Biochemist: What is the target, and where does the binder sit?

Structural biologist: It is an HNH endonuclease signature motif containing protein from Corynebacterium variabile, possibly just one domain of it. The binder, a nanobody, sits on strands and loops toward its C-terminal end. All the structures and outcomes here are computed, and none is measured.

Biochemist: The target sequence is: SVADLVRCLPDWETVLGDESEAYRFPTMQRAAMEGRDGHCRFPGCDIPADRCEHDHIVNSWHTSPDSDGPTSVANGMCLCRLHHALKTAGLWSAETVDAGVTVIWTGPAGVIAVTEADGPLSPARAGPDI

The starting nanobody, numbered straight along its chain, is: QVQLQESGGGLVQSGGSLRLSCAASRNISDMVWMGWYRQAPGNQRELVASILSSGSTRYVDSVKGRFTISRDIAENTVYLQMNSLNPEDTAVYYCKGVFPEEGRLRHYWGKGTQVTVSS

The two are predicted to dock like this:
């Protein structure tokens, strides 16, 4: 279960706070994002997080020279291939105010939508048990 | 340009209650997100409670059941009701708001209000 996997991790708070120098998210950061997110973080999408790509909320300098978004769980989110492509193309943009628990999306014509992390490890859920 | 003004801070004994107010200089009916942060000396600023445009509320574990965030759109004000206070709640409390402005999101901070909980 997810709870069993969390017990096997090193310090969970350390995993949540770690920043990697690499562009790719390490395996433990990926697991943490998947447990937090539950599914694609785009509003209304239900593609399971374990079938999603792992994206930087604020772009990394590896892909955007004027941006320095860290490779961390707090700056990462799960996106399905379609919605990841929309963000990469700049048609939708995302930001967080609380380390990825809330993601605020801005789209064409100034459309704004908000998603909350809904996975079993999300701080937004009381007593996750999956 | 938006101004957020906190009030309601002060000195209170352990077990007591305070209600913080964050009055906005604009209509808050179009807020995207508003929240309360706190910062104790020597610590990083931490989110305590937040409220979304939908009315959905969130709290950090250390304050769940004791603190309640709410809003009054008619008064352009967000509140933080703090009950069962303990000395670890001592901090400067800041209000933050996120609002839409011409296709962008604008972030605003209040200047803070001191809360001191004595034993």
């Amino acid at each position: 279960s997810v709870a069993d996997l969390v017990r096997c991790l090193p310090d969970w708070e350390t995993v949540l706070g770690d920043e990697s120098e690499a562009y790719r998210f390490p395996t433990m950061q990926r697991a943490a994002m998947e447990g937090r997110d539950g599914h694609c973080r785009f509003p209304g999408c239900d593609i399971p997080a374990d079938r999603c790509e792992h994206d930087h909320i604020v772009n990394s300098w590896h892909t955007s020279p004027d941006s320095d978004g860290p490779t961390s769980v707090a700056n990462g989110m799960c996106l399905c291939r379609l919605h990841h492509a929309l963000k990469t193309a700049g048609l939708w943009s995302a930001e967080t105010v609380d380390a990825g628990v809330t993601v605020i999306w801005t789209g064409p014509a100034g459309v704004i939508a908000v998603t909350e992390a809904d996975g079993p490890l999300s701080p937004a859920r009381a007593g996750p048990d999956i | 340009q938006v101004q957020l003004q906190e009030s309601g801070g002060g000195l209170v004994q352990s077990g007591g209650s305070l209600r913080l107010s964050c009055a906005a200089s604009r209509n808050i009916s179009d807020m995207v997100w508003m929240g309360w942060y706190r910062q104790a000396p020597g610590n990083q600023r931490e989110l305590v409670a937040s409220i979304l445009s939908s009315g959905s509320t969130r709290y950090v574990d250390s304050v769940k059941g004791r603190f309640t965030i709410s809003r009054d759109i008619a008064e352009n004000t967000v509140y933080l009701q703090m009950n069962s206070l303990n000395p670890e709640d001592t901090a400067v409390y800041y209000c933050k708001g996120v609002f839409p402005e011409e296709g962008r999101l604008r972030h605003y901070w209040g200047k803070g209000t001191q809360v001191t909980v004595s034993s």

How do they meet?

Structural biologist: In CDR1, V32 rests on target I104 and I112, and W33 on target V97, whose backbone hydrogen-bonds to framework Y37. In CDR2, L52 lies against target V114 and E116, while R58 forms a salt bridge with E116 and touches A124. In CDR3, P100 meets target I112, L105 covers target E95, I104 and I112, and H107 hydrogen-bonds to E95. Each trial is compared with the parent, the best design so far.

Biochemist: The first trial is G103D. Would dropping it mean missing a better binder?

Structural biologist: No, predicted binding declines. This CDR3 glycine only grazes target T106 and G110, and with aspartate there is no reliable pose. The loop may need glycine's flexibility, or tolerate a charge poorly.

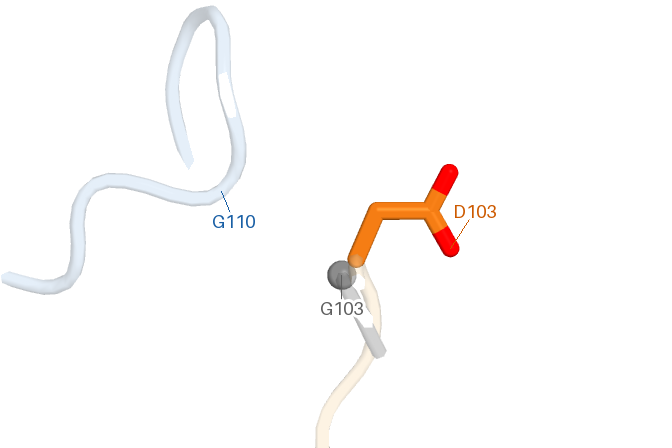
G103D near target G110, with the old side chain in gray, the new one in orange and target residues in blue. These views use one predicted model apiece and draw its polar contacts as dashes; the text counts only contacts that most of the models share.

Biochemist: Does R58S reduce affinity?

Structural biologist: No, predicted affinity is about the same. Serine gives up the salt bridge with target E116 but still touches A124. Binder W33 and L52 gain contact with target T102, and L47 with D98, which may compensate. The parent stays.

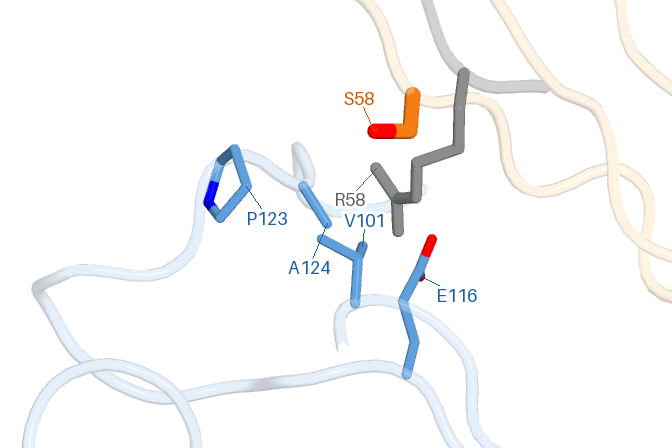
R58S with target V101, E116, P123 and A124.

Biochemist: How should R58K with K96P be ranked?

Structural biologist: Far below the parent in predicted binding. No pose is dependable. Lysine keeps the charge that paired with target E116, while proline replaces a lysine that brushes target V97. I suspect proline distorts the base of CDR3, but the swaps aren't separated.

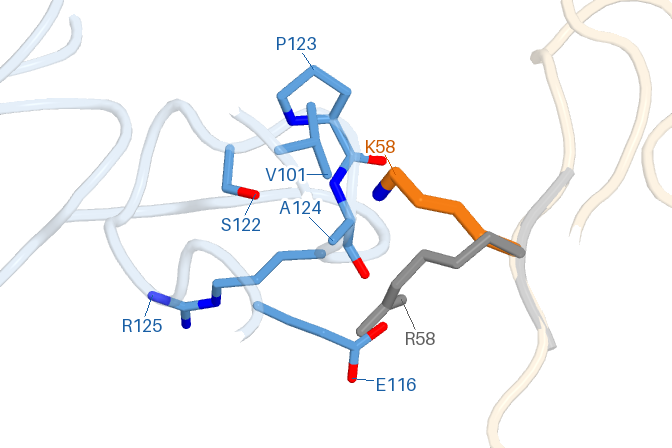
R58K laid onto the parent's pose, with target V101, E116, S122, P123, A124 and R125.

Biochemist: Where does the combination of S56R, F99Y and P100V stand?

Structural biologist: Level with the parent, as modelled, so it isn't kept. In CDR2, S56 hardly reaches target E116, whereas arginine forms a salt bridge with it. Valine takes over proline's contact with target I112, and neither residue at 99 engages the target steadily. The added charge pair brings the set no net gain.

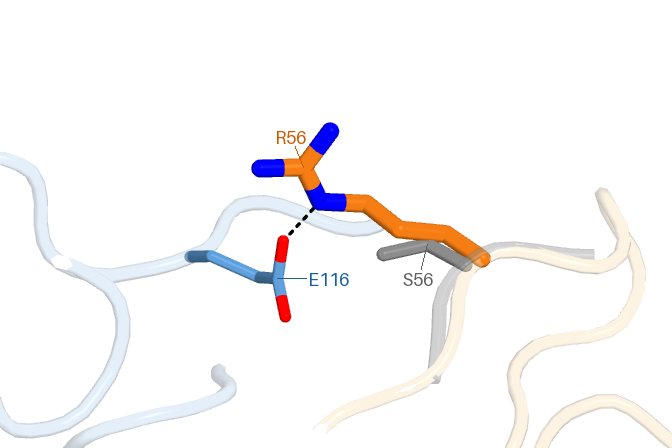
S56R with target E116.

Biochemist: How does L105V look for binding?

Structural biologist: Promising: predicted binding improves, and this becomes the parent. Leucine touches target E95, I104 and I112, while the shorter valine keeps only I112. Both suit a hydrophobic surface, and the contacts don't explain the gain.

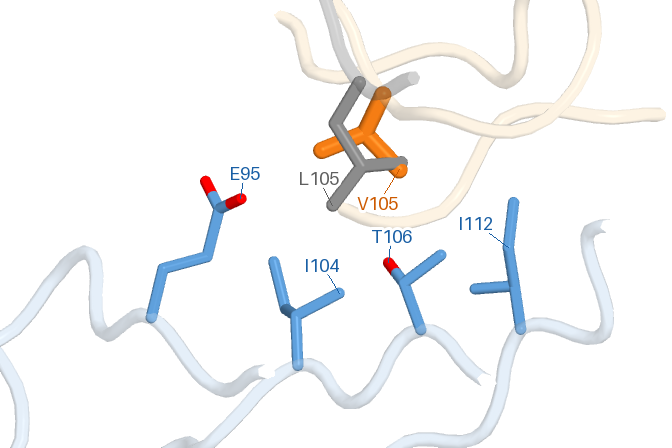
L105V with target E95, I104, T106 and I112.

Biochemist: Do F99Y, P100V and H107Y together weaken or strengthen binding?

Structural biologist: They weaken it greatly in the prediction. The complex has no trustworthy pose. In the parent, F99 makes no lasting contact, P100 skims target I112 and H107 hydrogen-bonds to target E95. The first two swaps appeared in a neutral set earlier, which casts suspicion on H107Y, though that parent was different.

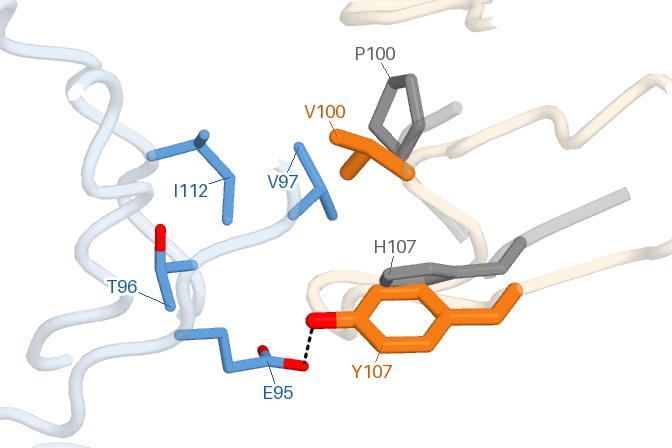
H107Y and P100V with target E95, T96, V97 and I112.

Biochemist: Would I miss a better binder by dropping H107Y alone?

Structural biologist: No, it is expected to bind less well. Tyrosine keeps a hydrogen bond to target E95 and adds packing against E95 and V97, so lost contacts aren't the explanation. Perhaps the smaller histidine fits with less strain. The decline is milder than with all three swaps.

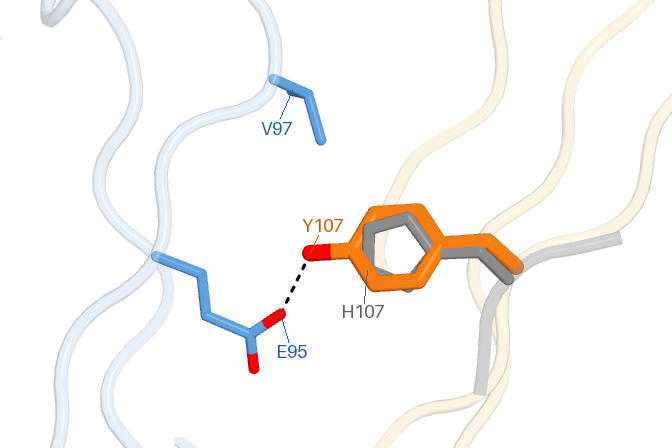
H107Y with target E95 and V97.

Biochemist: Do L52F, S56A and K96Y reduce affinity?

Structural biologist: Yes, computed affinity falls sharply. No convincing pose remains. Phenylalanine adds bulk where L52 meets target V114 and E116, alanine removes the hydroxyl that S56 now uses to bond with E116, and tyrosine puts a ring near target V97. Any of these could be responsible.

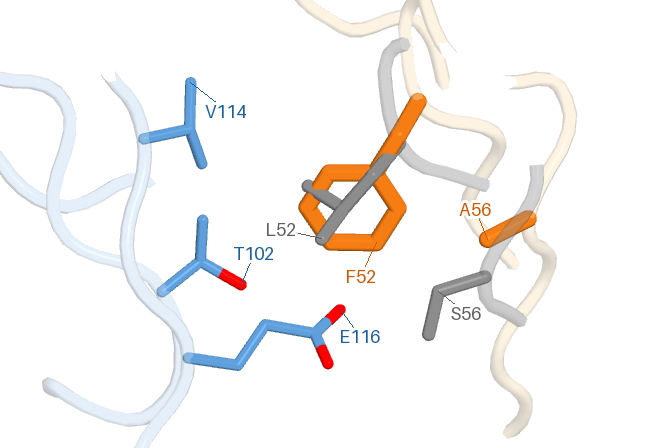
L52F and S56A with target T102, V114 and E116.

Biochemist: How does R58S rank on this parent?

Structural biologist: Level again in predicted binding, and it isn't kept. Here R58 pairs with target D98 and lies against V101, P123 and A124. Serine retains only A124, but binder W33 gains a hydrogen bond to D98, and W33 and L52 reach target T102. Neighbors seem able to make up for the arginine.

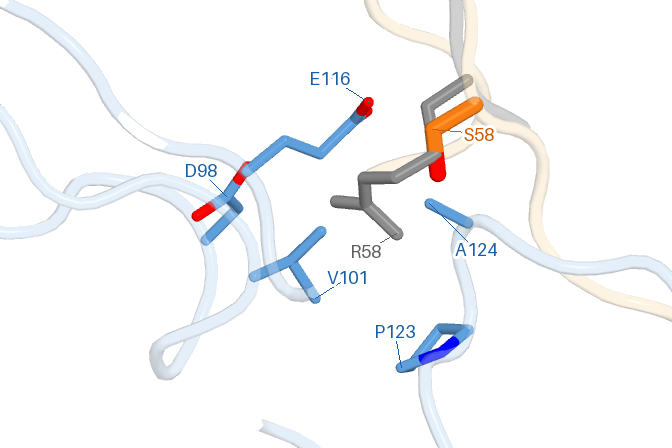
R58S with target D98, V101, E116, P123 and A124.

Biochemist: Where does L52V with Y59F stand?

Structural biologist: Ahead in predicted binding, so both swaps carry forward. Leucine presses on target V114 and E116, whereas valine only brushes them and T102. Position 59, also in CDR2, has no steady contact either way. Binder W33 gains target T102, and R58 loses its bridge to D98. A smaller residue at 52 may let the surfaces settle, but neither swap can be credited alone.

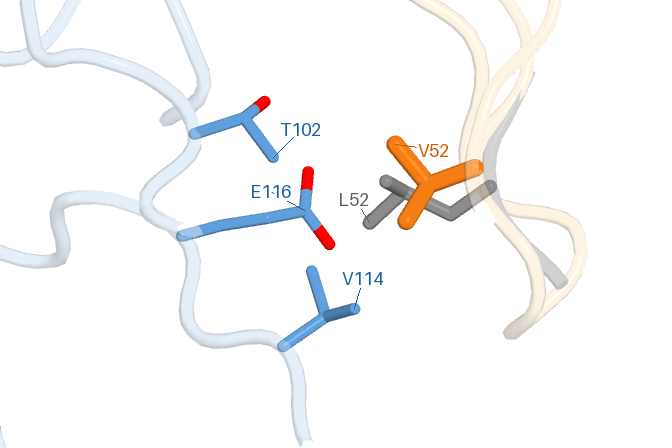
L52V with target T102, V114 and E116.

Biochemist: How do R58Q, K96W and V98F look?

Structural biologist: Very poor: modelled binding deteriorates badly. There is no secure pose to inspect. In the parent, R58 rests on target V101, K96 grazes target V97, and V98 grazes V97 and I104. Position 58 has tolerated serine, so crowding by the two aromatic rings is my guess.

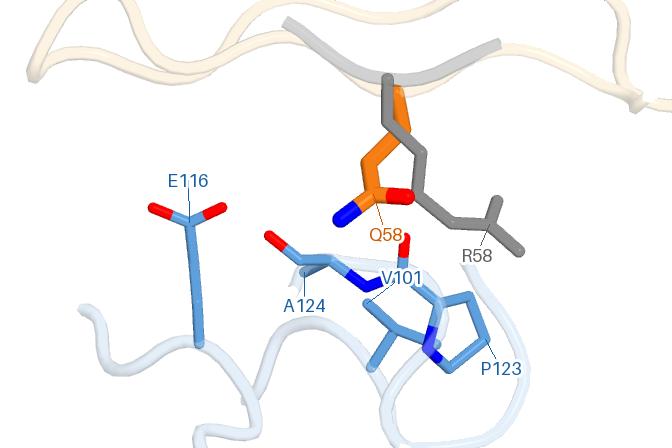
R58Q laid onto the parent's pose, with target V101, E116, P123 and A124.

Biochemist: Does W33L with S56E weaken or strengthen binding?

Structural biologist: It is predicted to weaken it severely. The pose becomes uncertain. Leucine removes the ring covering target V97 and T102, and glutamate replaces a hydrogen-bond donor with a negative charge beside target E116. Lost packing and repulsion are both plausible.

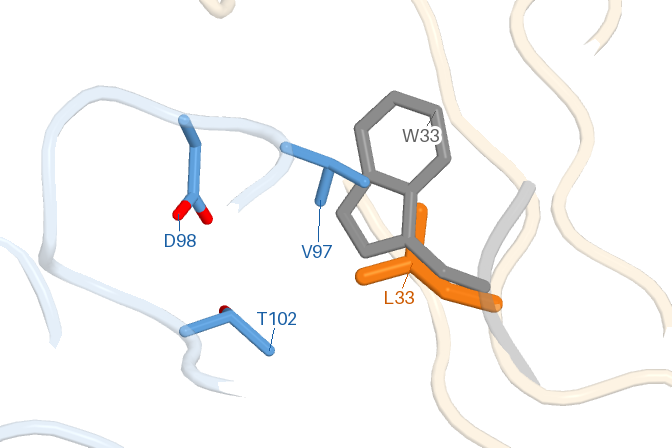
W33L with target V97, D98 and T102.

Biochemist: If I drop the set W33Y, V105L and R106Q, do I miss a better binder?

Structural biologist: Yes, keep it: it is predicted to bind better and becomes the parent. Tyrosine covers target V97 and T102 as tryptophan did. The restored leucine adds target E95 and I104 to I112, and position 106 in CDR3 has no stable contact before or after. The pose shifts, with binder V32 gaining target I112 and R58 leaving V101 for A126 and a salt bridge with D118. Valine's earlier advantage at 105 may depend on context, though this set can't establish that.

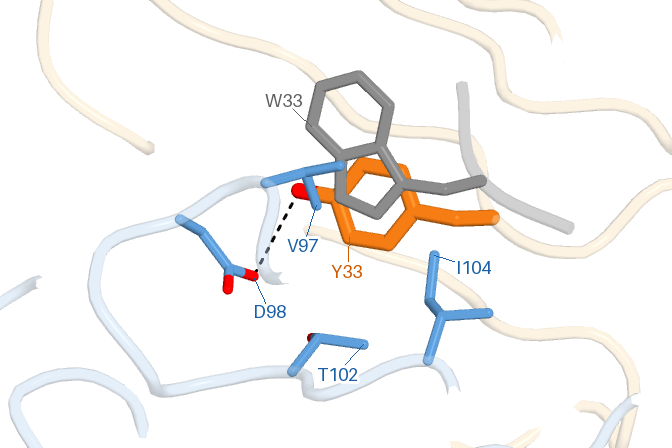
W33Y with target V97, D98, T102 and I104.

Biochemist: Does S56R alone reduce affinity?

Structural biologist: No, expected affinity is essentially unchanged, and the parent stays. Serine's hydrogen bond to target E116 gives way to a salt bridge and packing there, plus a hydrogen bond to the V114 backbone. Binder R58 loses its own bridge to E116 and bonds to the A124 backbone. The arginines appear to trade a partner.

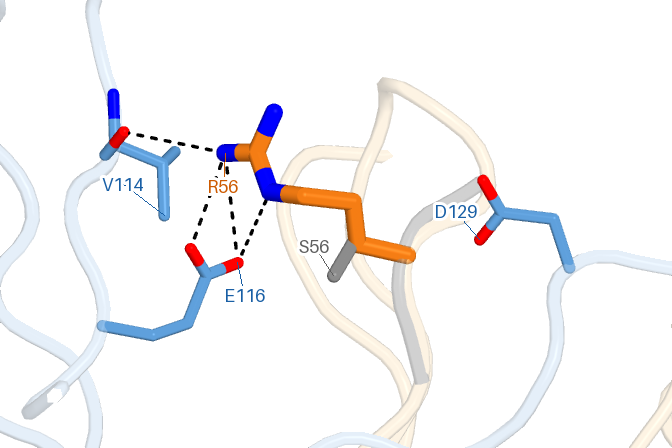
S56R with target V114, E116 and D129.

Biochemist: How should Y33W be ranked?

Structural biologist: Below the parent, by the prediction. Tryptophan keeps target V97 and T102 and adds a hydrogen bond to D98. However, binder V52 and R58 stop packing against target E116, and R58 loses its D118 bridge, turning toward V101 and P123. The larger ring may unsettle CDR2. This isolates a preference for tyrosine in this parent.

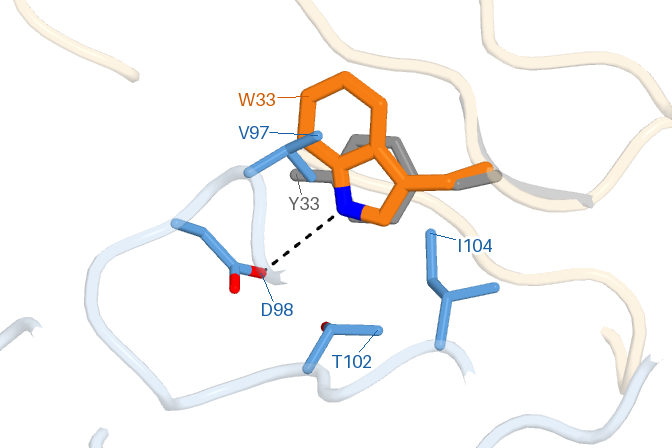
Y33W with target V97, D98, T102 and I104.

Biochemist: Where does V98I stand?

Structural biologist: Far behind in computed binding. Valine sits against target I104, while isoleucine only skims I104 and V97. The pose moves: binder Y37 loses its bond to the V97 backbone, Y33 leaves target T102 and V52 leaves E116, although R58 gains a bridge to D98. One extra carbon seems too much for this spot in CDR3.

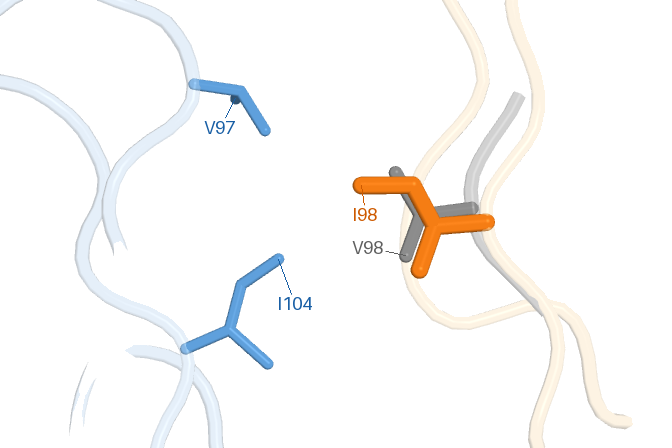
V98I with target V97 and I104.

Biochemist: How does L105R look?

Structural biologist: Very poor, with a large predicted loss. Arginine forms a salt bridge with target E95 and a hydrogen bond to T106, but abandons leucine's packing on I104 and I112. The binder shifts, its Y37 exchanging the target V97 backbone for D98, and its V52 and S56 losing their contacts with target E116. The polar gains apparently can't replace a nonpolar fit.

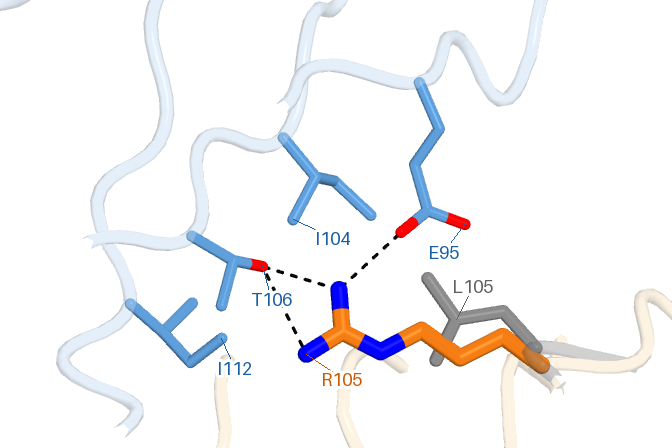
L105R with target E95, I104, T106 and I112, the old binder laid onto the new pose.

Biochemist: Does V32F with L105H weaken or strengthen binding?

Structural biologist: Modelled binding weakens drastically. No credible pose emerges. Both parent residues lie on target I104 and I112, so the pair brings a bulky ring and a polar ring to the same patch. Either could spoil the fit.

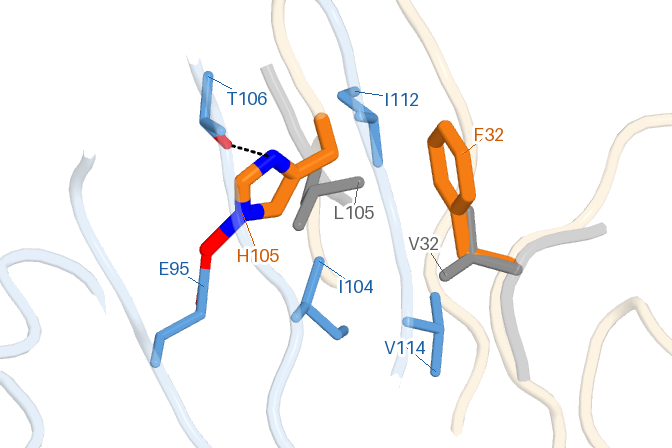
L105H and V32F with target E95, I104, T106, I112 and V114.

Biochemist: Which design is best overall?

Structural biologist: The one with W33Y, L52V, Y59F and R106Q, and leucine back at 105. It is predicted to bind far better than the start, with a confidently modelled interface.

Its sequence is: QVQLQESGGGLVQSGGSLRLSCAASRNISDMVYMGWYRQAPGNQRELVASIVSSGSTRFVDSVKGRFTISRDIAENTVYLQMNSLNPEDTAVYYCKGVFPEEGRLQHYWGKGTQVTVSS

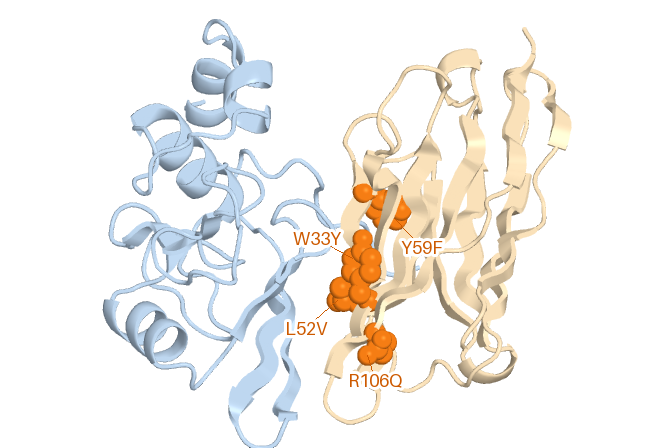
The final complex, with the target in pale blue, the binder in pale orange and side chains that differ from the start as orange spheres.

Biochemist: So what does this target want from a binder?

Structural biologist: The predictions favor compact, nonpolar side chains over target I104 and I112: valine at binder 32 and 98, and leucine or valine at 105. They prefer tyrosine to tryptophan at 33, over target V97 and T102, and histidine to tyrosine at 107, bonded to target E95. Binder Y37 holds the V97 backbone, K96 packs against that residue, and glycine beats aspartate at 103.

In CDR2, the favored design places V52 against target V114 and E116, with S56 hydrogen-bonded to E116. R58 bridges target E116 and D118, although serine matched it in earlier parents. The backbones of binder T57 and F59 pair with target G127 and R125, and framework K64 contacts the same loop.

The predictions argue against extra bulk at 98 and arginine at 105. More tentatively, since these swaps come only in combinations, they disfavor replacing K96, large rings at 32 or 52, and an acid at 56. Added salt bridges and hydrogen bonds don't reliably help, so the predictions favor a close fit that preserves the contacts around it.